Side-chain changes in a nanobody modelled against a bacterial antibiotic biosynthesis monooxygenase

The starting design was a 120-residue nanobody (VHH) that lay across a bacterial antibiotic biosynthesis monooxygenase, covering a helical surface, a neighbouring strand and the loop leading into that strand. All structures and outcomes described here were predicted by computation, and none was tested in the laboratory.

Target sequence: MTIRVVAHVIAKPDQIEALKALTLSILEPTRQESGCIQYELHQNLQDPTDFTFIEEWESEAALEAHLQTPHLQAAMAQLDGIVAAMPDIRSYQRLG

Starting nanobody sequence: QLQLVESGGGLVQAGGSLRLSCTASGFAIMMGWFRQGPGKEREFVASITVSDGTTYYADSVKGRFTISRDNAKNTLYLQMNSLKSEDTAVYYCAASLILAPYRERLYPYWGKGTRVTVSS

Backbone model:
């Protein structure tokens, strides 16, 4: 069964372009990972600080491997000073 | 890269107390303690959500152990009271980039562990 992930990453008001560039930079490396089915970045139409990933992974093991990739770890290390709050990243099993 | 260093393990008599510490050198969404007793698989002990401080405990430690975190020092603690011989284990600090209260597999960052021995 596939795993869905929704990740909310909120920029400080003066760091919107910095967060946008950082979050865009991990799209292609992530899409090339084994087990990545979907990895899409969105900006909230009502709140330009809100950058939200909508993701799908083949398995929990694929998600675990993603969490250990150098590109994700490097991106997470750069968030300090850019984000207004800690990212809200949750995994889901589809029920319907 | 996120690095985790545990300390505070040791030998203690049953009924005693120990406080474990774990200093983190980076960003985490979830932090927790896991333990591995002699000849056993590693098991969940306790975890805390970094953003809001919500805590989770294994049934076997509820009421005896308290997880906490000092945000300013980026340090995770485990206060262990009323220790029993079955609490003897290597205790590992772990961290995740996702909300993962119980699921060891979703914790990519681990310390080297600190040994706790509870003598009867």
């Amino acid at each position: 069964m596939t795993i869905r992930v929704v990740a909310h990453v909120i920029a400080k008001p003066d760091q919107i372009e910095a967060l946008k560039a950082l979050t865009l930079s991990i799209l292609e490396p992530t899409r090339q990972e084994s087990g990545c089915i979907q990895y899409e970045l969105h900006q909230n139409l009502q709140d330009p600080t809100d950058f939200t990933f909508i993701e799908e992974w083949e398995s929990e093991a694929a998600l675990e491997a993603h969490l250990q990739t150098p590109h994700l770890q490097a991106a997470m290390a750069q968030l300090d000073g850019i984000v207004a709050a800690m990212p809200d990243i949750r995994s889901y099993q589809r029920l319907g | 890269q996120l690095q985790l260093v545990e300390s505070g393990g040791g030998l203690v008599q049953a009924g005693g107390s120990l406080r474990l510490s774990c200093t983190a050198s980076g960003f985490a969404i979830m932090m927790g303690w896991f333990r591995q007793g002699p000849g056993k698989e590693r098991e969940f002990v306790a975890s805390i959500t970094v953003s809001d401080g919500t805590t989770y405990y294994a049934d076997s430690v509820k009421g005896r152990f308290t997880i906490s975190r000092d945000n300013a020092k980026n340090t995770l603690y485990l206060q262990m009271n009323s220790l029993k011989s079955e609490d003897t284990a290597v205790y590992y600090c772990a961290a995740s980039l996702i909300l993962a209260p119980y699921r060891e597999r979703l914790y990519p960052y681990w310390g080297k562990g600190t040994r706790v021995t509870v003598s009867s």

Residues were numbered sequentially along each chain, without an antibody numbering scheme. At the centre of the interface, binder Ile98 rested against target Val5, Leu67 and Ile89, and binder Leu97 against target Leu72 and Met76. Binder Leu99 formed a backbone-to-backbone hydrogen bond with target Ile89 and also contacted target Arg90. On one side, binder Phe27, Ile29, Val50 and Ser51 gathered around Met86 and Pro87 of the target loop. On the other, binder Arg103 and Arg105 formed salt bridges with target Glu60 and Glu64, respectively, while binder Leu106, Pro108 and Tyr109 lay along the helical surface. Each candidate was made from the best design so far, called the parent sequence, and compared with it.

The first candidate, Y109S, underperformed the parent sequence in silico. Binder Tyr109 had leaned on the helical target residue Gln73, and with serine there the nanobody could not be placed with confidence. Serine kept a hydroxyl group but probably lacked the reach and flat surface that the aromatic ring had supplied.

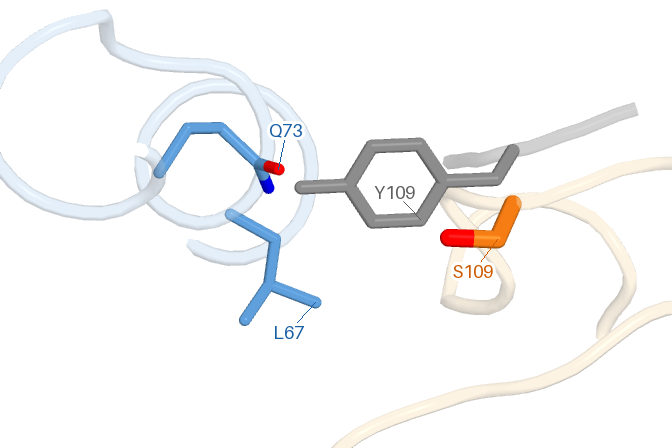
Y109S is shown near target Leu67 and Gln73, with the old side chain in gray, the new one in orange and target residues in blue. Dashes in these pictures mark polar contacts in a single prediction; the text goes by what most predictions agree on, which may be fewer bonds.

A candidate combining S51W and I98F underperformed by a wide margin and gave no reliable binding geometry. Binder Ser51 had touched target Met86, while Ile98 had fitted among target Val5, Leu67 and Ile89. Both changes introduced bulky aromatic rings, so crowding was a plausible cause, although it could not be assigned to either site.

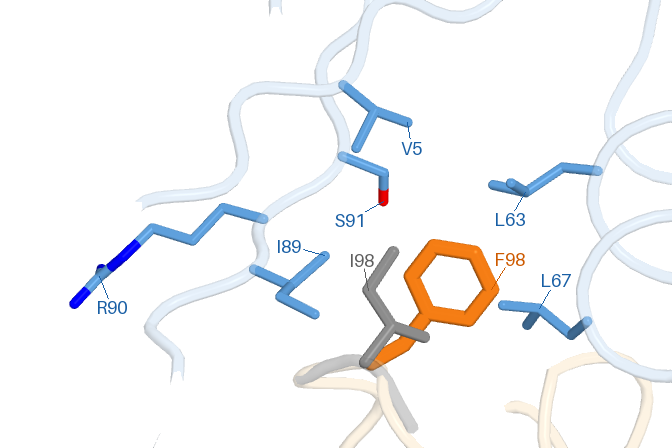
I98F is overlaid on the parent pose among target Val5, Leu63, Leu67, Ile89, Arg90 and Ser91.

With I29L and L106R, the nanobody fell far below the parent sequence in silico. Binder Ile29 had contacted target Pro87 and binder Leu106 had contacted target Leu63, but the new complex was too uncertain to interpret. Arginine may have been poorly suited to a nonpolar contact despite the glutamates nearby, and the altered branching at position 29 may also have contributed.

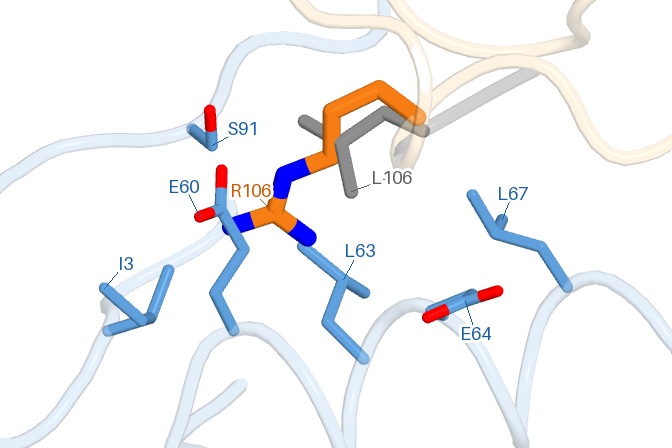
L106R is superimposed on the parent pose with target Ile3, Glu60, Leu63, Glu64, Leu67 and Ser91.

The single change L97I underperformed. Binder Leu97 had lain against target Leu72 and Met76, and no dependable placement emerged for its isomer. Because size and hydrophobicity were preserved, the result pointed to shape: isoleucine branches closer to the backbone and may have met these helical residues less well.

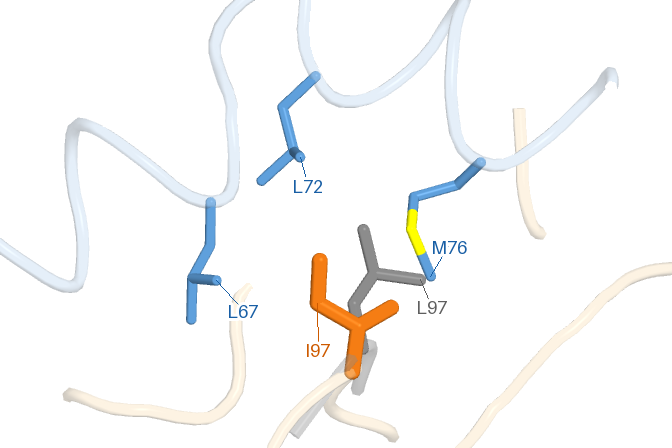
L97I appears beside target Leu67, Leu72 and Met76.

Pairing I29A with P108Q produced a large underperformance in silico. In the parent sequence, Ile29 had met target Pro87 and Pro108 had sat against target Leu67 and Gln68; the candidate had no well-defined position on the target. Alanine removed nonpolar surface, and glutamine replaced a compact ring with a longer polar chain. Either could have accounted for the loss.

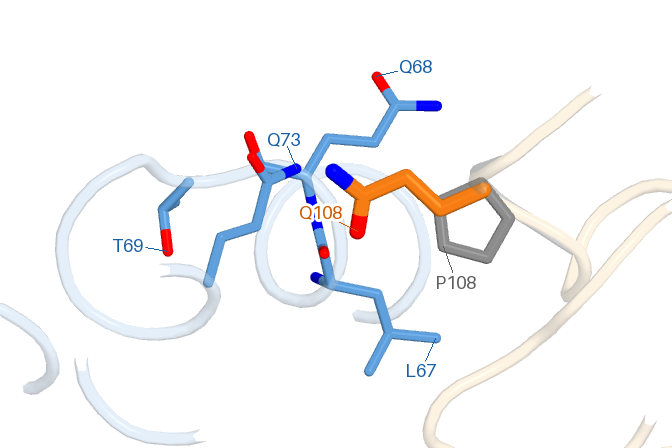
P108Q is laid onto the parent pose near target Leu67, Gln68, Thr69 and Gln73.

The candidate carrying I98W and L99G strongly underperformed. The contacts of binder Ile98 with target Val5, Leu67 and Ile89, and the backbone bond from Leu99 to target Ile89, gave way to an uncertain arrangement. Tryptophan may have been too large for the hydrophobic site. Glycine can still form backbone hydrogen bonds, but its flexibility may have loosened the segment that paired with the target strand.

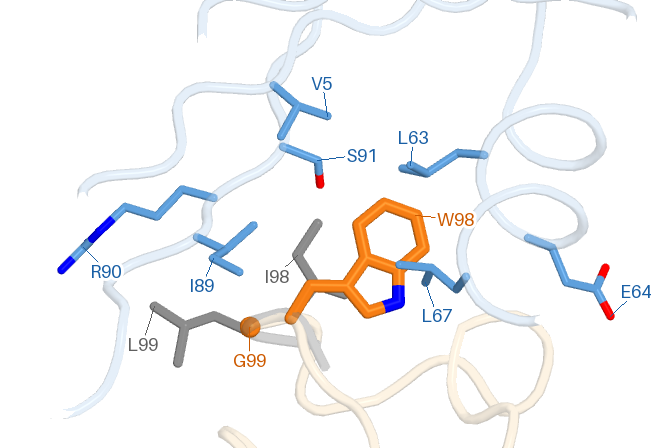
I98W and L99G are overlaid on the parent pose with target Val5, Leu63, Glu64, Leu67, Ile89, Arg90 and Ser91.

R103T underperformed the parent sequence in silico. Binder Arg103 had formed a salt bridge with target Glu60, which a short, neutral threonine could not reproduce. The candidate's orientation was unresolved, but the result suggested that a positive charge facing this acidic part of the helix was useful.

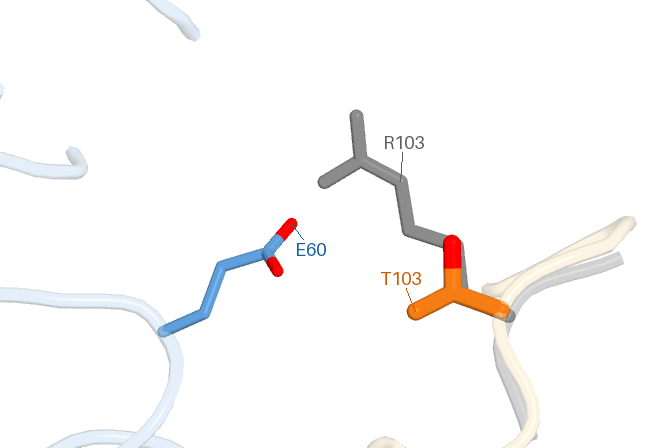
R103T is shown with target Glu60.

The next candidate, L97R, underperformed severely. Leucine had given target Leu72 and Met76 a hydrocarbon partner, whereas the arginine variant yielded no trustworthy complex. The loss exceeded that seen with isoleucine, consistent with the added cost of bringing a charged group onto a nonpolar patch.

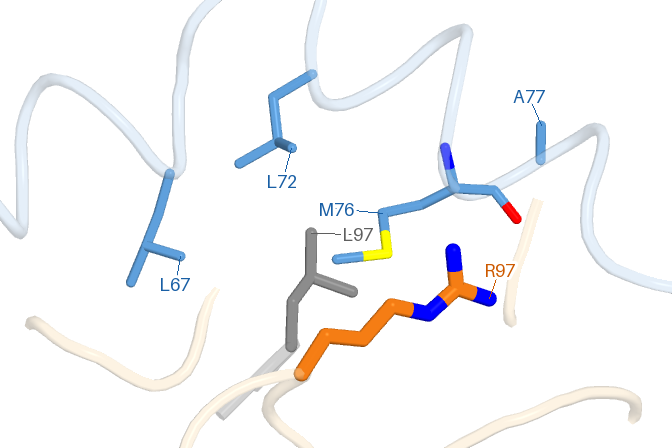
L97R is drawn alongside target Leu67, Leu72, Met76 and Ala77.

Together, A28Y and I29F left the design far behind the parent sequence in silico. Binder Ala28 had only grazed target Met86, and Ile29 had rested on target Pro87; where the new rings would lie could not be established. Adjacent aromatic residues may have been too bulky beside the target loop. As in the earlier candidates that altered Ile29, a second change obscured its individual role.

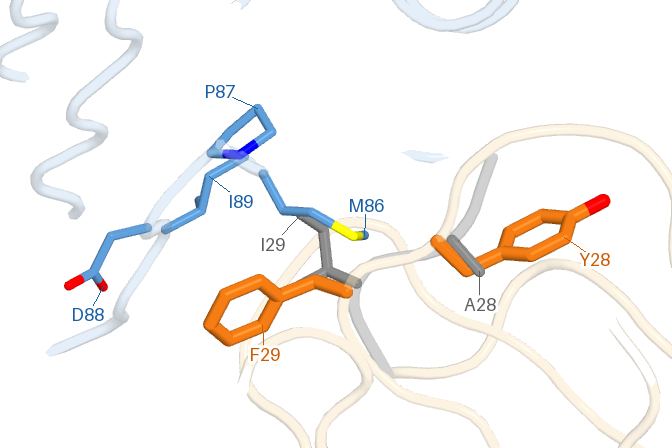
A28Y and I29F are superimposed on the parent pose beside target Met86, Pro87, Asp88 and Ile89.

S96M with L99E underperformed, and no binding mode was predicted with confidence. Binder Ser96 had made only marginal contact with target Leu67, while Leu99 had bonded to the backbone of target Ile89 and leaned on target Arg90. Glutamate might have been expected to pair with that arginine, but no net benefit appeared. The contacts did not reveal which change was responsible.

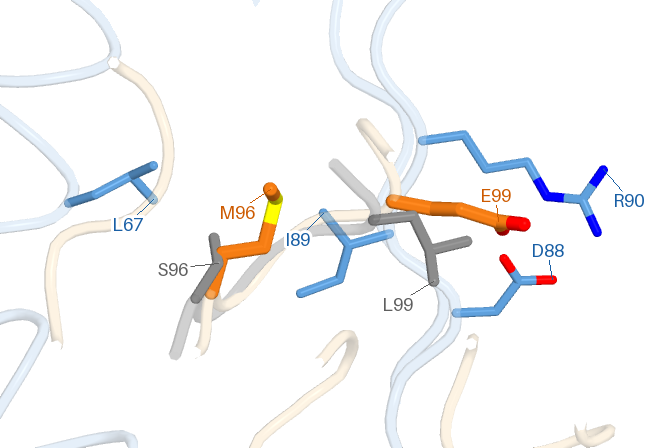
S96M and L99E appear with target Leu67, Asp88, Ile89 and Arg90.

The single change L99Q outperformed the parent sequence in silico by a large margin. Binder Gln99 kept the backbone-to-backbone hydrogen bond with target Ile89 and added a side-chain hydrogen bond to the backbone of the same residue. Its packing shifted from target Arg90 to Ile89, and binder Ile29 also gained contact with Ile89. The amide probably satisfied a polar backbone group on the target strand that leucine could not, helping to fix the alignment of the two chains. This candidate replaced the starting design as the parent sequence.

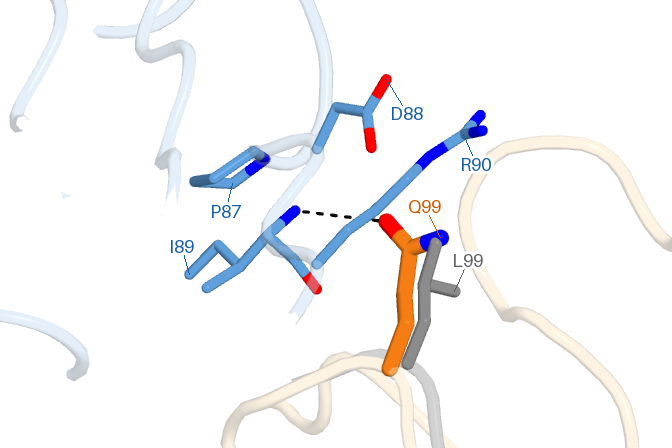
L99Q is shown against target Pro87, Asp88, Ile89 and Arg90.

Adding F27R and S51I gave a candidate that outperformed its parent sequence. Binder Arg27 lay against target Met86 as phenylalanine had, presumably using the hydrocarbon portion of its side chain. At binder position 51, serine's contact with target Met86 was exchanged for an isoleucine contact with target Asp88. The larger side chain at 51 may have added useful surface, and a positive charge at 27 may have suited the neighbourhood of target Asp80. Their contributions were not separated, and both changes were carried forward.

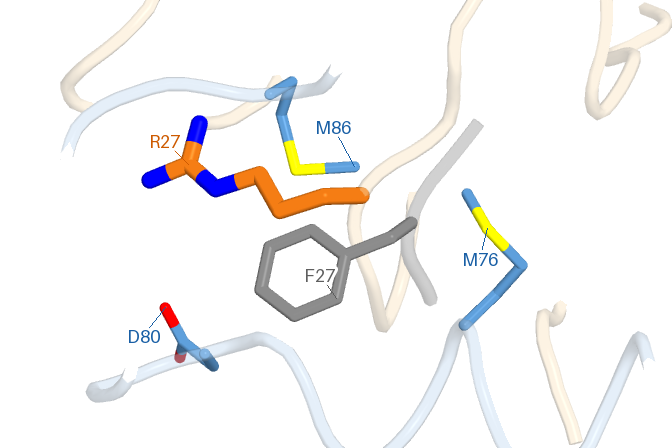
F27R is drawn with target Met76, Asp80 and Met86.

On this background, I98Y greatly underperformed in silico. Binder Ile98 had been nestled among target Val5, Leu63, Leu67 and Ile89, and the tyrosine variant could not be positioned reliably. This candidate isolated position 98, unlike those containing phenylalanine or tryptophan. Taken together, they suggested that the hydrophobic site between helix and strands had room for an aliphatic side chain but not for an aromatic ring.

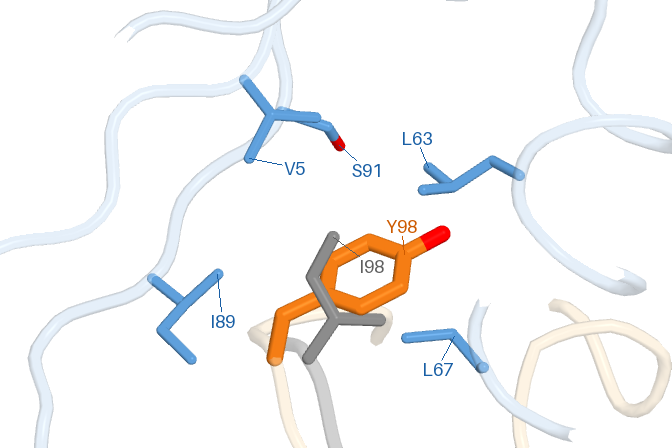
I98Y appears among target Val5, Leu63, Leu67, Ile89 and Ser91.

The L106V candidate underperformed. In the current parent sequence, Leu106 spanned target Glu60, Leu63, Glu64 and Leu67 along one helix face, whereas valine merely brushed Leu67. Valine was still nonpolar but one carbon shorter, so the loss most likely reflected insufficient reach.

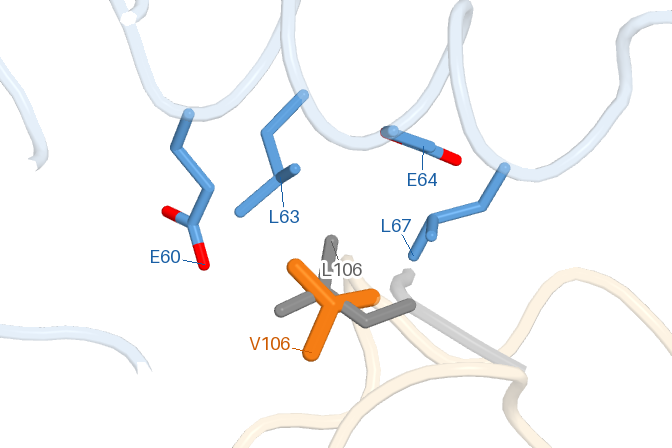
L106V is shown beside target Glu60, Leu63, Glu64 and Leu67.

Introduced together, L97F and P108A outperformed the parent sequence in silico. Binder Phe97 contacted target Leu72, Gln73 and Met76, just as leucine had in the parent sequence, and Ala108 retained proline's contact with target Gln68. The unchanged partners did not explain the gain. The phenyl ring may have covered the helical patch more fully, or alanine may have eased a backbone constraint. Both changes were retained in the new parent sequence.

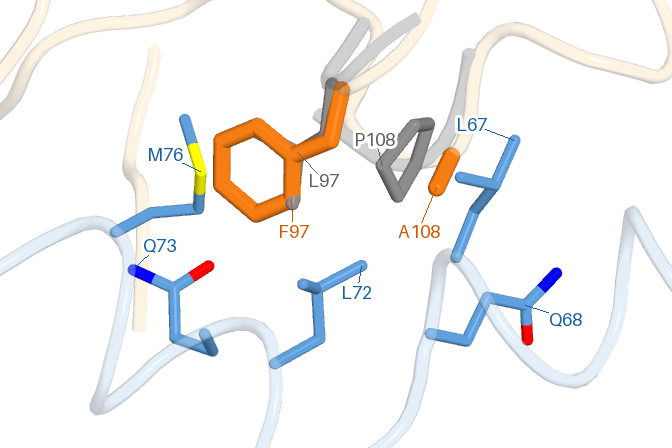
L97F and P108A are drawn with target Leu67, Gln68, Leu72, Gln73 and Met76.

Q99N combined with R105Y underperformed heavily and left the geometry of the complex in doubt. Binder Gln99 had hydrogen-bonded to the backbone of target Ile89, and Arg105 had by this stage lain against target Glu60 and Glu64, forming a salt bridge with Glu60. Asparagine kept the amide on a shorter arm that may not have reached the strand, while tyrosine removed a complementary charge. Either or both could have mattered.

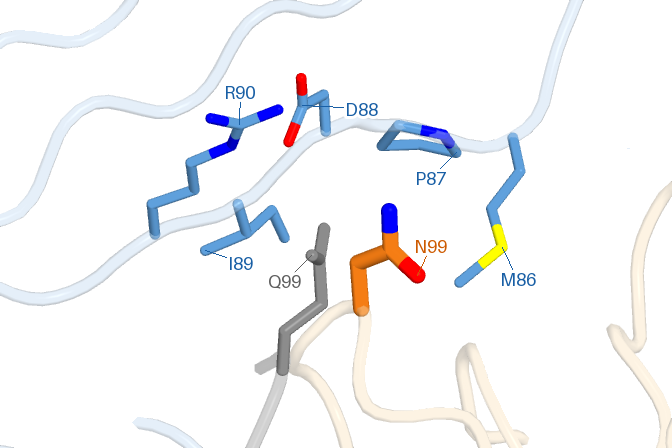
Q99N appears alongside target Met86, Pro87, Asp88, Ile89 and Arg90.

A candidate with F97M and I98P performed far worse in silico than the parent sequence. Binder Phe97 had covered target Leu72, Gln73 and Met76, and Ile98 had engaged target Val5, Leu63, Leu67 and Ile89; no convincing placement remained after the changes. Proline may have filled the site poorly or distorted the backbone beside Gln99, and flexible methionine may have been a poor substitute for the ring.

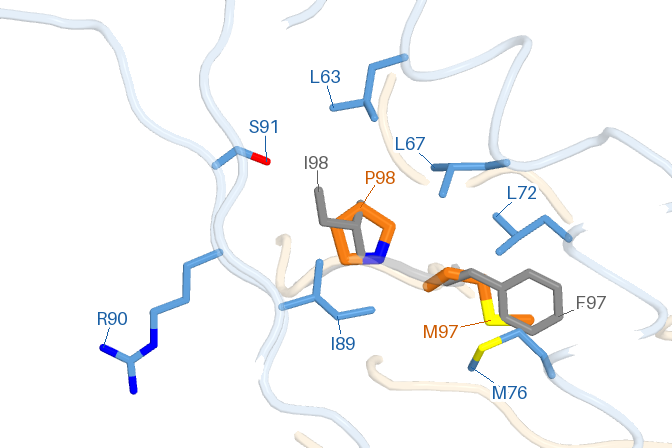
F97M and I98P are shown with target Leu63, Leu67, Leu72, Met76, Ile89, Arg90 and Ser91.

L106D underperformed by a large margin in silico. Binder Leu106 had lain across target Glu60, Leu63, Glu64 and Leu67, and the aspartate variant had no reliably predicted orientation. Like valine, aspartate offered less nonpolar surface, but it also brought a negative charge toward the target's glutamates and leucines. Repulsion and the cost of burying that charge could explain why it fared worse than valine.

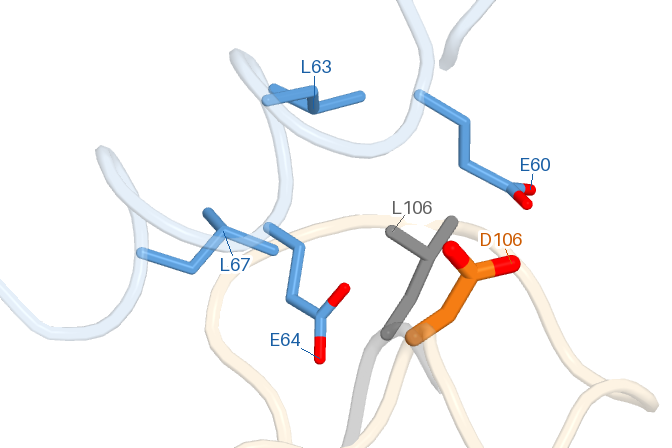
L106D is overlaid on the parent pose with target Glu60, Leu63, Glu64 and Leu67.

The best design overall carried F27R, S51I, L97F, L99Q and P108A. It far outperformed the starting design in silico, and its interface was predicted with confidence. In this model, binder Arg27 also formed a salt bridge with target Asp80, binder Tyr109 hydrogen-bonded to target Gln73, and binder Ile29 contacted target Met76, Met86, Pro87 and Ile89.

Final nanobody sequence: QLQLVESGGGLVQAGGSLRLSCTASGRAIMMGWFRQGPGKEREFVASITVIDGTTYYADSVKGRFTISRDNAKNTLYLQMNSLKSEDTAVYYCAASFIQAPYRERLYAYWGKGTRVTVSS

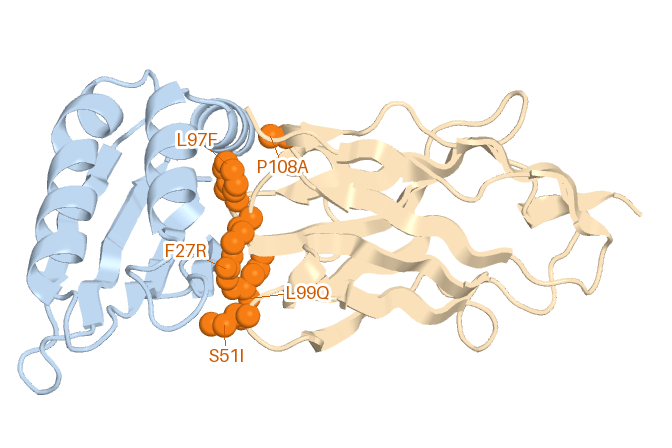
The whole final complex is shown with the target in pale blue, the binder in pale orange and the side chains that differ from the start as orange spheres.

Overall, the predictions favored a closely fitted hydrophobic centre next to hydrogen bonds with the target strand. Glutamine at binder position 99, which engaged the backbone of target Ile89 through both its main chain and its side chain, gave the only gain traceable to a single change. The hydrophobic centre was best served by isoleucine at 98 against target Val5, Leu63, Leu67 and Ile89, leucine at 106 along the helix, and phenylalanine or leucine at 97 over target Leu72 and Met76. Around it, the models preferred arginine at 103 facing target Glu60 and tyrosine at 109 beside target Gln73. Binder Arg27, Ile29, Ile51, Arg105 and Ala108 belonged to the favored arrangement, although these positions were varied only alongside others. The predictions argued against aromatic bulk at 98, isoleucine or arginine at 97, a shortened or charged side chain at 106, and small polar replacements at 103 or 109. On the weaker evidence of paired changes, they also disfavored proline at 98 and glycine, glutamate or asparagine at 99.